The target is a bacterial antibiotic biosynthesis monooxygenase.

Target sequence: MIKEIAQVEILPGQSADFLAAVNLAVAQVLATATGFVAFEVYKSVERENVFMFEIQWETLADHTIGFRESELFPKWRAIIGPYFASPPQVEHWGRAQPAAGAE

Starting nanobody, numbered sequentially along the chain: QVQLVETGGGLVQAGGSLRLSCAASGRHSGGYTMAWFRQAPGTEREFVALILRSGKTYYADSVKGRFVISRDNDKNMAYLQMNSLKSEDTAIYYCGADYADFGLRGALEGFYEYWGQGTQVTVSS

All the structures and outcomes here are model predictions, and none has been measured.

What happens when the nanobody's CDR3 receives the replacements D98L and E113D? Predicted affinity is lower. In the parent sequence, Asp98 forms a salt bridge with the target's Arg77, while Glu113 pairs with both Arg68 and Arg77. Leucine removes one negative charge and aspartate shortens the reach of the other, which may explain why the mutant has no reliable binding pose.

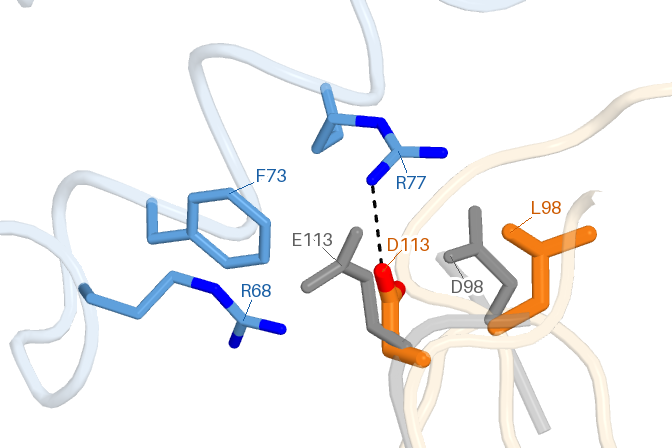
E113D and D98L beside Arg68, Phe73 and Arg77, with old side chains gray, new ones orange and target residues blue. Each close-up shows one of several predicted models, with close polar atoms joined by dashes; only those that persist from model to model count as bonds in the text.

How does H28N in CDR1 fare together with L108Y in CDR3? The mutant has higher predicted affinity and becomes the parent sequence. Leu108 only grazes the target's Pro87, whereas tyrosine packs against it, as aromatic rings often do with proline. Position 28 trades a faint contact with the target's Glu71 for one with Pro74, and the binder's Asp98 stops packing against Arg77. The new ring is a plausible source of the gain, though the replacements are not separated.

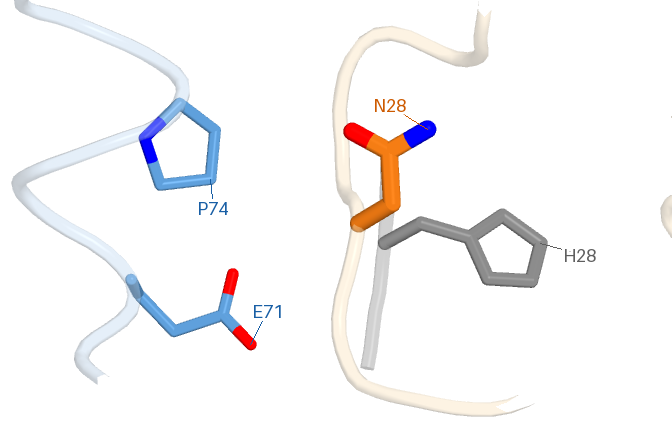
H28N with the target's Glu71 and Pro74.

What about Y99N with F111M, both in CDR3? Predicted affinity falls sharply, and the parent sequence stays. The binder's Tyr99 lies against the target's Phe73, Pro74 and Arg77. Its Phe111 rests on Ser86 and Pro87 and makes a backbone hydrogen bond to Arg77. The mutant cannot be placed with confidence, perhaps because neither a small amide nor a flexible methionine supplies a ring's broad face.

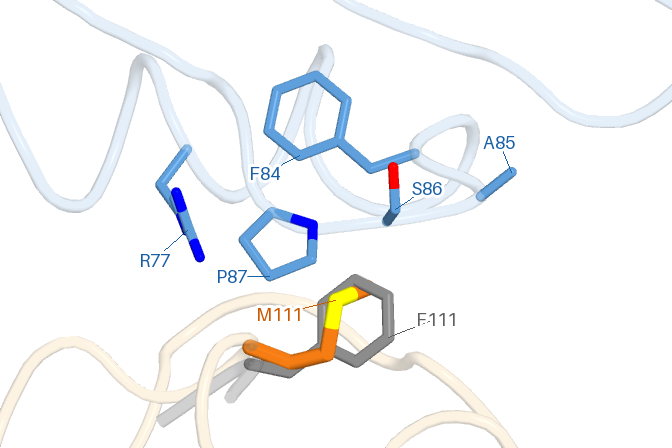
F111M near the target's Arg77 and the stretch from Phe84 to Pro87.

And if F111R is paired with its neighbor G110A? This mutant is predicted to have much lower affinity, with no dependable pose. Arginine brings a positive charge close to the target's Arg77 and gives up the ring that covers Ser86 and Pro87. Gly110 only brushes Pro87, but alanine could restrict the loop's backbone, so either replacement may contribute.

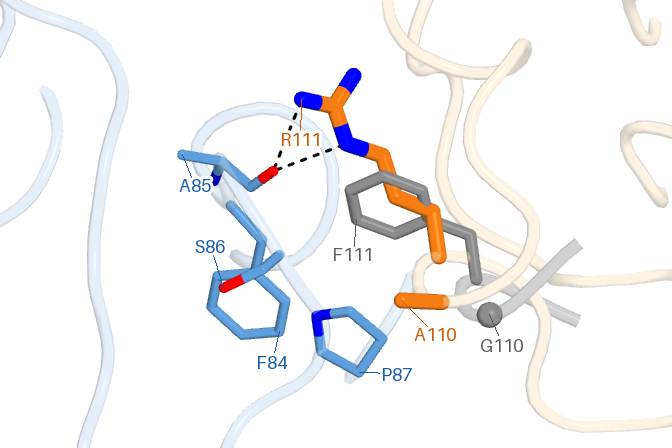
F111R and G110A beside target residues Phe84 to Pro87.

Where do R105Y and F111I lead? They give far lower predicted affinity. The binder's Arg105, also in CDR3, packs on the target's Leu11 and hydrogen-bonds to the backbone of Pro82 and Phe84. Arginine can donate to several carbonyls at once, which tyrosine cannot, and isoleucine is greasy but lacks the flat shape of Phe111. No convincing complex emerges.

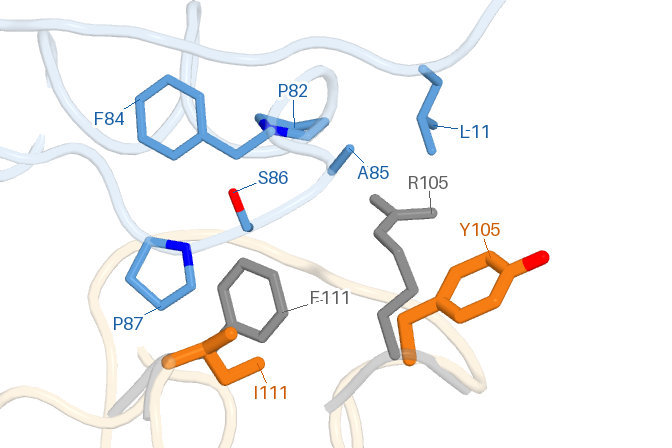
R105Y and F111I laid onto the parent's pose, near the target's Leu11, Pro82 and Phe84 to Pro87.

What does Y99M do on its own? It lowers predicted affinity. Methionine still reaches the target's Pro74 and Arg77 and adds Ala78, while the binder's Asp98 regains its packing on Arg77. The contact with Phe73 disappears, however. This single replacement suggests that tyrosine's ring suits the helical surface better than a flexible hydrophobic chain does.

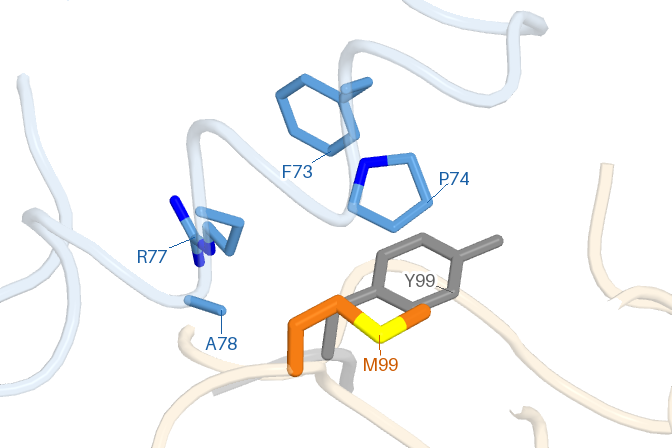
Y99M with the target's Phe73, Pro74, Arg77 and Ala78.

How do the conservative replacements R105K and Y108F perform? Predicted affinity is much lower, and the pose becomes uncertain. Phenylalanine keeps the ring that meets the target's Pro87, losing only a hydroxyl. Lysine keeps the charge, but its single amino group may not bridge the backbone of Pro82 and Phe84 as arginine does. That makes position 105 the likelier cause, without proving it.

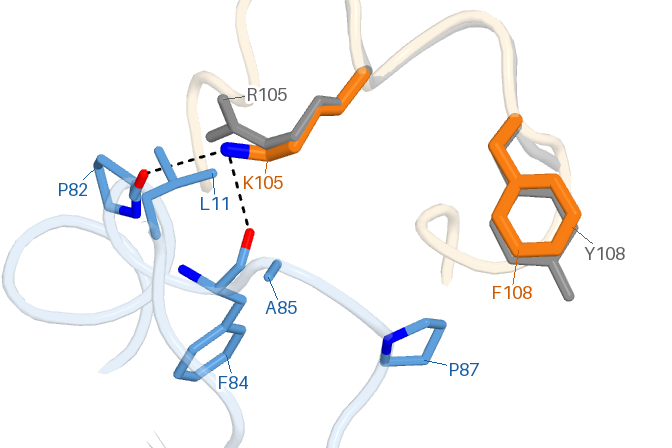
R105K and Y108F among the target's Leu11, Pro82, Phe84, Ala85 and Pro87.

What comes of combining R105L with E113D? The result is a large drop in predicted affinity. Leucine might still pack on the target's Leu11, but its side chain has no hydrogen bonds to offer the backbone nearby. Aspartate may fall short of Arg68 and Arg77. With both polar attachments altered, the mutant finds no trustworthy pose.

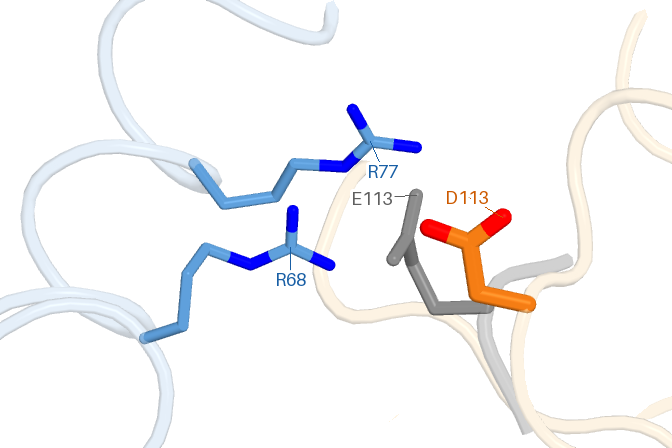
E113D laid onto the parent's pose, beside the target's Arg68 and Arg77.

How does CDR1 respond to R27G and S29D? Predicted affinity is essentially unchanged, and the parent sequence is retained. Glycine gives up Arg27's packing and salt bridge with the target's Glu71, while position 29 makes no lasting contact as either residue. That salt bridge seems dispensable, unless the new aspartate compensates indirectly.

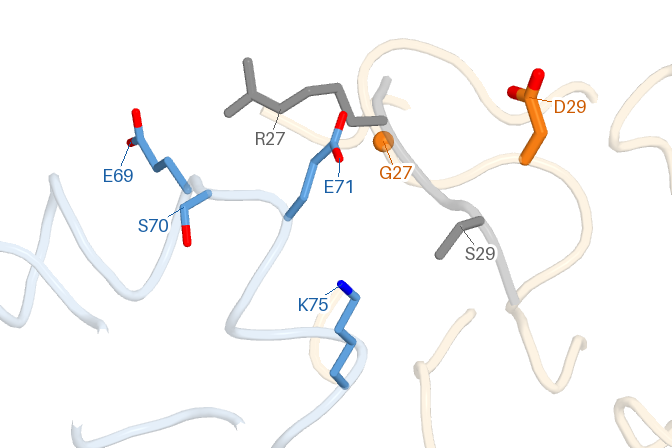
R27G and S29D near the target's Glu69, Ser70, Glu71 and Lys75.

What follows from F102L and Y114Q in CDR3? Predicted affinity is higher, so both are carried forward. Leu102 only skims the target's Gly81, where phenylalanine packs, and Gln114 drops tyrosine's faint contacts with Arg68 and Phe73. Elsewhere, the binder's Asn28 settles against Pro74, but the target's Arg77 loses its hydrogen bond with Phe111 and its packing and salt bridge with Glu113. These contacts, mostly losses, do not explain the gain.

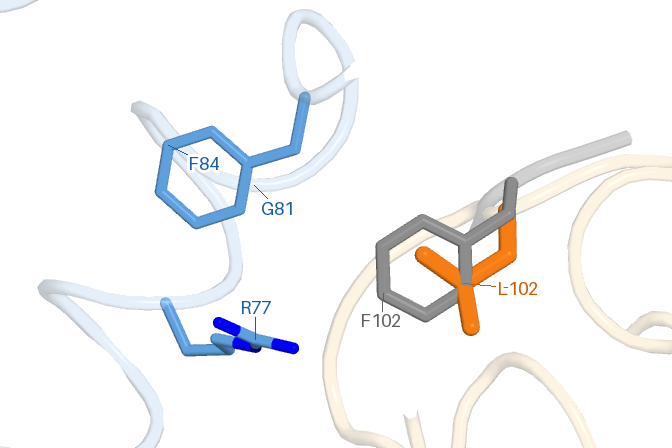
F102L with the target's Arg77, Gly81 and Phe84.

What is the effect of F111D alone? Predicted affinity is far lower. In the current parent sequence, Phe111 covers the target's Phe84, Ser86 and Pro87. Aspartate is small and costly to strip of water, and even with Arg77 nearby, the mutant has no credible pose. Here the loss belongs to position 111, which appears to need a large nonpolar face.

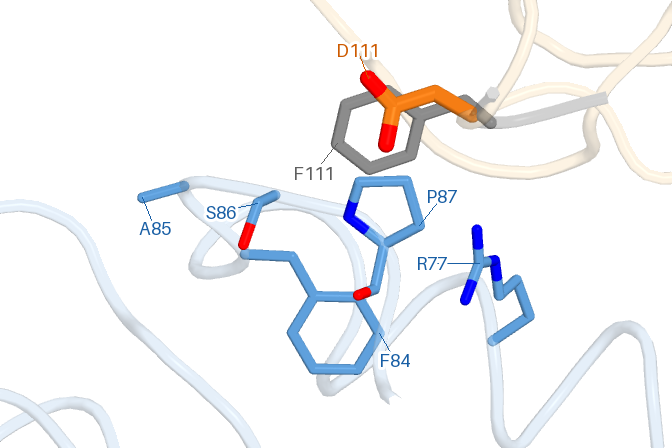
F111D laid onto the parent's pose, near the target's Arg77 and Phe84 to Pro87.

What about Y108W together with G110S? Affinity is predicted to be much lower. Both binder positions face the target's Pro87, Tyr108 closely and Gly110 lightly. Tryptophan could be too bulky, or serine could disturb a turn that relies on glycine. Without a well-defined pose for the mutant, these explanations cannot be told apart.

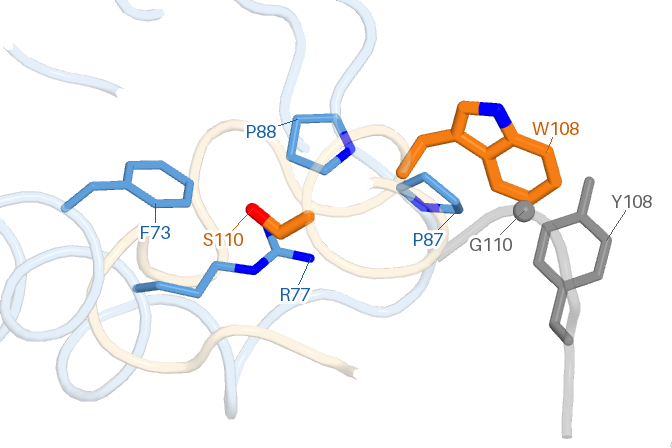
Y108W and G110S laid onto the parent's pose, with the target's Phe73, Arg77, Pro87 and Pro88.

How does a mutant bearing Y99L and R105F compare? Its predicted affinity falls steeply, and its placement is unreliable. Leucine removes the ring lying across the target's Phe73, Pro74 and Arg77, while phenylalanine cannot supply Arg105's hydrogen bonds to Pro82 and Phe84. Hydrophobic character alone seems not to be enough.

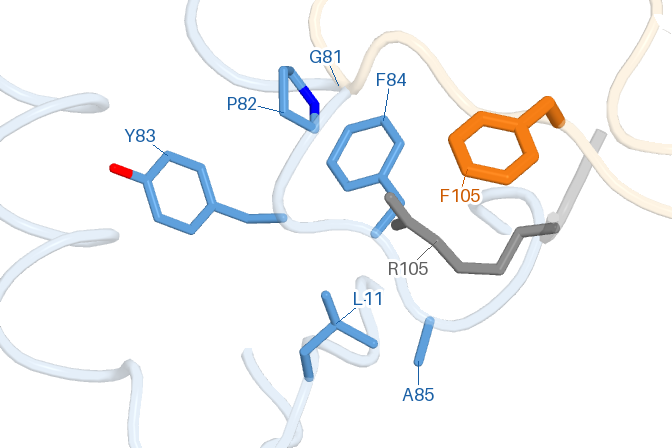
R105F laid onto the parent's pose, near the target's Leu11 and Gly81 to Ala85.

What does G31F do in CDR1? It raises predicted affinity, and the mutant becomes the parent sequence. Neither glycine nor phenylalanine makes a persistent target contact here, and the only contact change is that the binder's Arg27 stops packing on the target's Glu71. The contacts leave the gain unexplained, though a larger residue might steady the loop.

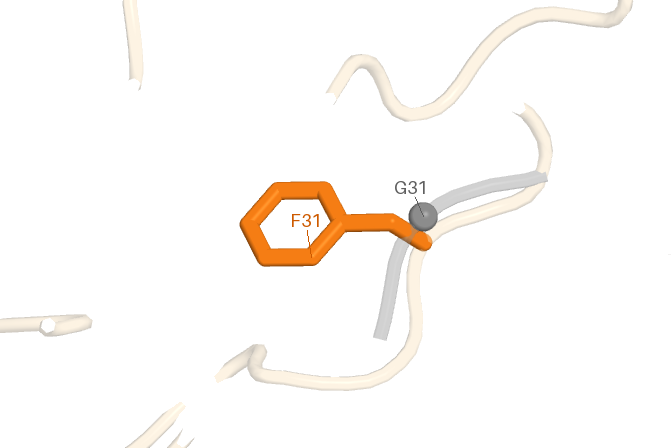
G31F, with no target residue close enough to be drawn.

And G30D in CDR1 with Y108F in CDR3? Predicted affinity stays about the same, and neither replacement is kept. Position 30 remains out of steady contact, Phe108 packs on the target's Pro87 as tyrosine does, and the binder's Phe111 recovers its backbone hydrogen bond to Arg77. The hydroxyl at 108 looks optional, which adds to the suspicion that lysine drives the earlier loss with R105K and Y108F.

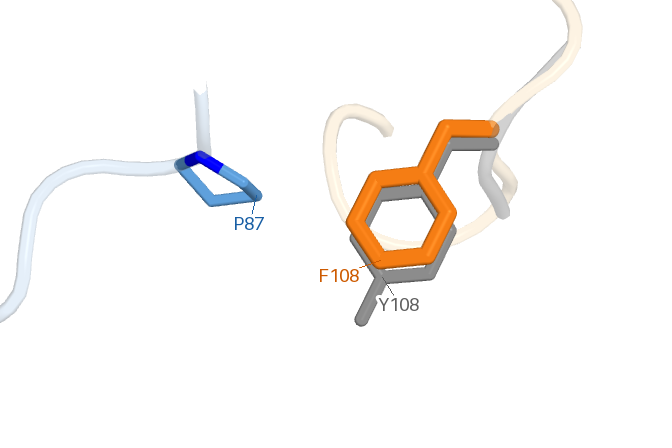
Y108F beside the target's Pro87.

What happens with R105M and F111Q? Much lower affinity is predicted. Methionine mimics arginine's hydrocarbon stem but not the head that bonds to the target's Pro82 and Phe84. Glutamine puts a polar amide where a ring covers Phe84, Ser86 and Pro87. Either could account for the mutant's lack of a settled pose.

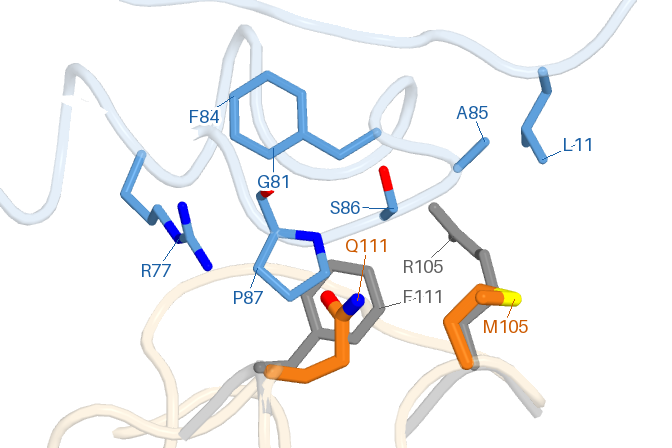
F111Q and R105M laid onto the parent's pose, with the target's Leu11, Arg77, Gly81 and Phe84 to Pro87.

How do the adjacent replacements D98N and Y99L fare? Predicted affinity is far below that of the parent sequence, which stays in place. Asparagine keeps aspartate's shape but lacks the charge for a salt bridge with the target's Arg77, and leucine takes away the ring against Phe73, Pro74 and Arg77. Both probably weaken the hold on this helix, and the pose is left in doubt.

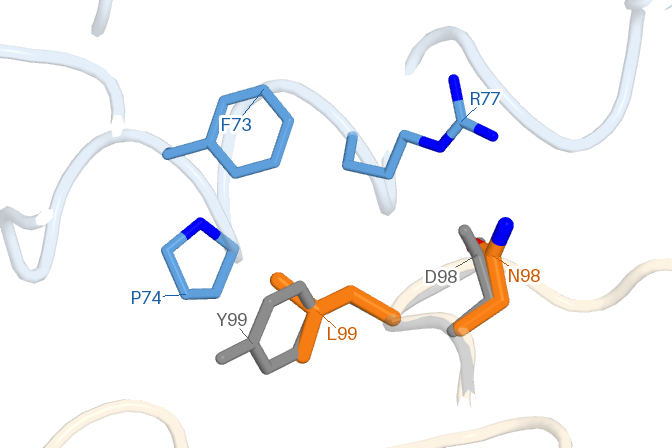
Y99L and D98N laid onto the parent's pose, near the target's Phe73, Pro74 and Arg77.

The best design overall carries H28N, G31F, F102L, L108Y and Y114Q. Its predicted affinity is much higher than the starting nanobody's, and its interface is modelled with confidence.

Final sequence: QVQLVETGGGLVQAGGSLRLSCAASGRNSGFYTMAWFRQAPGTEREFVALILRSGKTYYADSVKGRFVISRDNDKNMAYLQMNSLKSEDTAIYYCGADYADLGLRGAYEGFYEQWGQGTQVTVSS

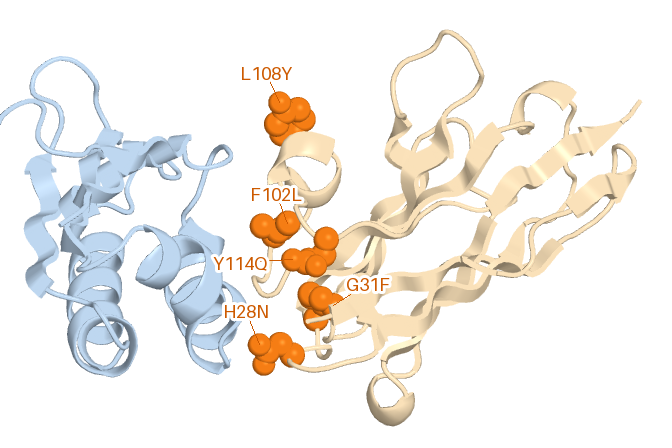
The final complex, with the target pale blue, the binder pale orange and side chains that differ from the start as orange spheres.

So what does this target want from a binder? The predictions favor an interface carried mainly by CDR3, with aromatic rings on two surfaces. The binder's Tyr99 lies across the target's Phe73, Pro74 and Arg77, while Phe111 covers Phe84, Ser86 and Pro87. Single replacements support both choices. Tyrosine or phenylalanine at 108 adds packing on Pro87, and the small Ala100 fits against Arg77 and Gly81.

The favored polar residues on the binder are Arg105, which packs on the target's Leu11 and bonds to the backbone of Pro82 and Phe84, and the acids Asp98 and Glu113, which pair with Arg77 and Arg68 respectively. Every mutant altering one of these has lower predicted affinity, although each also carries a second replacement. From CDR1, Asn28 packs on the target's Pro74 and bonds to the backbone of Ser70.

The predictions argue against giving up the rings at 99 and 111, replacing Arg105 even with lysine, or neutralizing Asp98 and shortening Glu113. More tentatively, they disfavor tryptophan at 108 and a side chain at Gly110. They leave more freedom in CDR1 and at positions 102 and 114, and they favor phenylalanine at 31 even though it makes no steady contact with the target.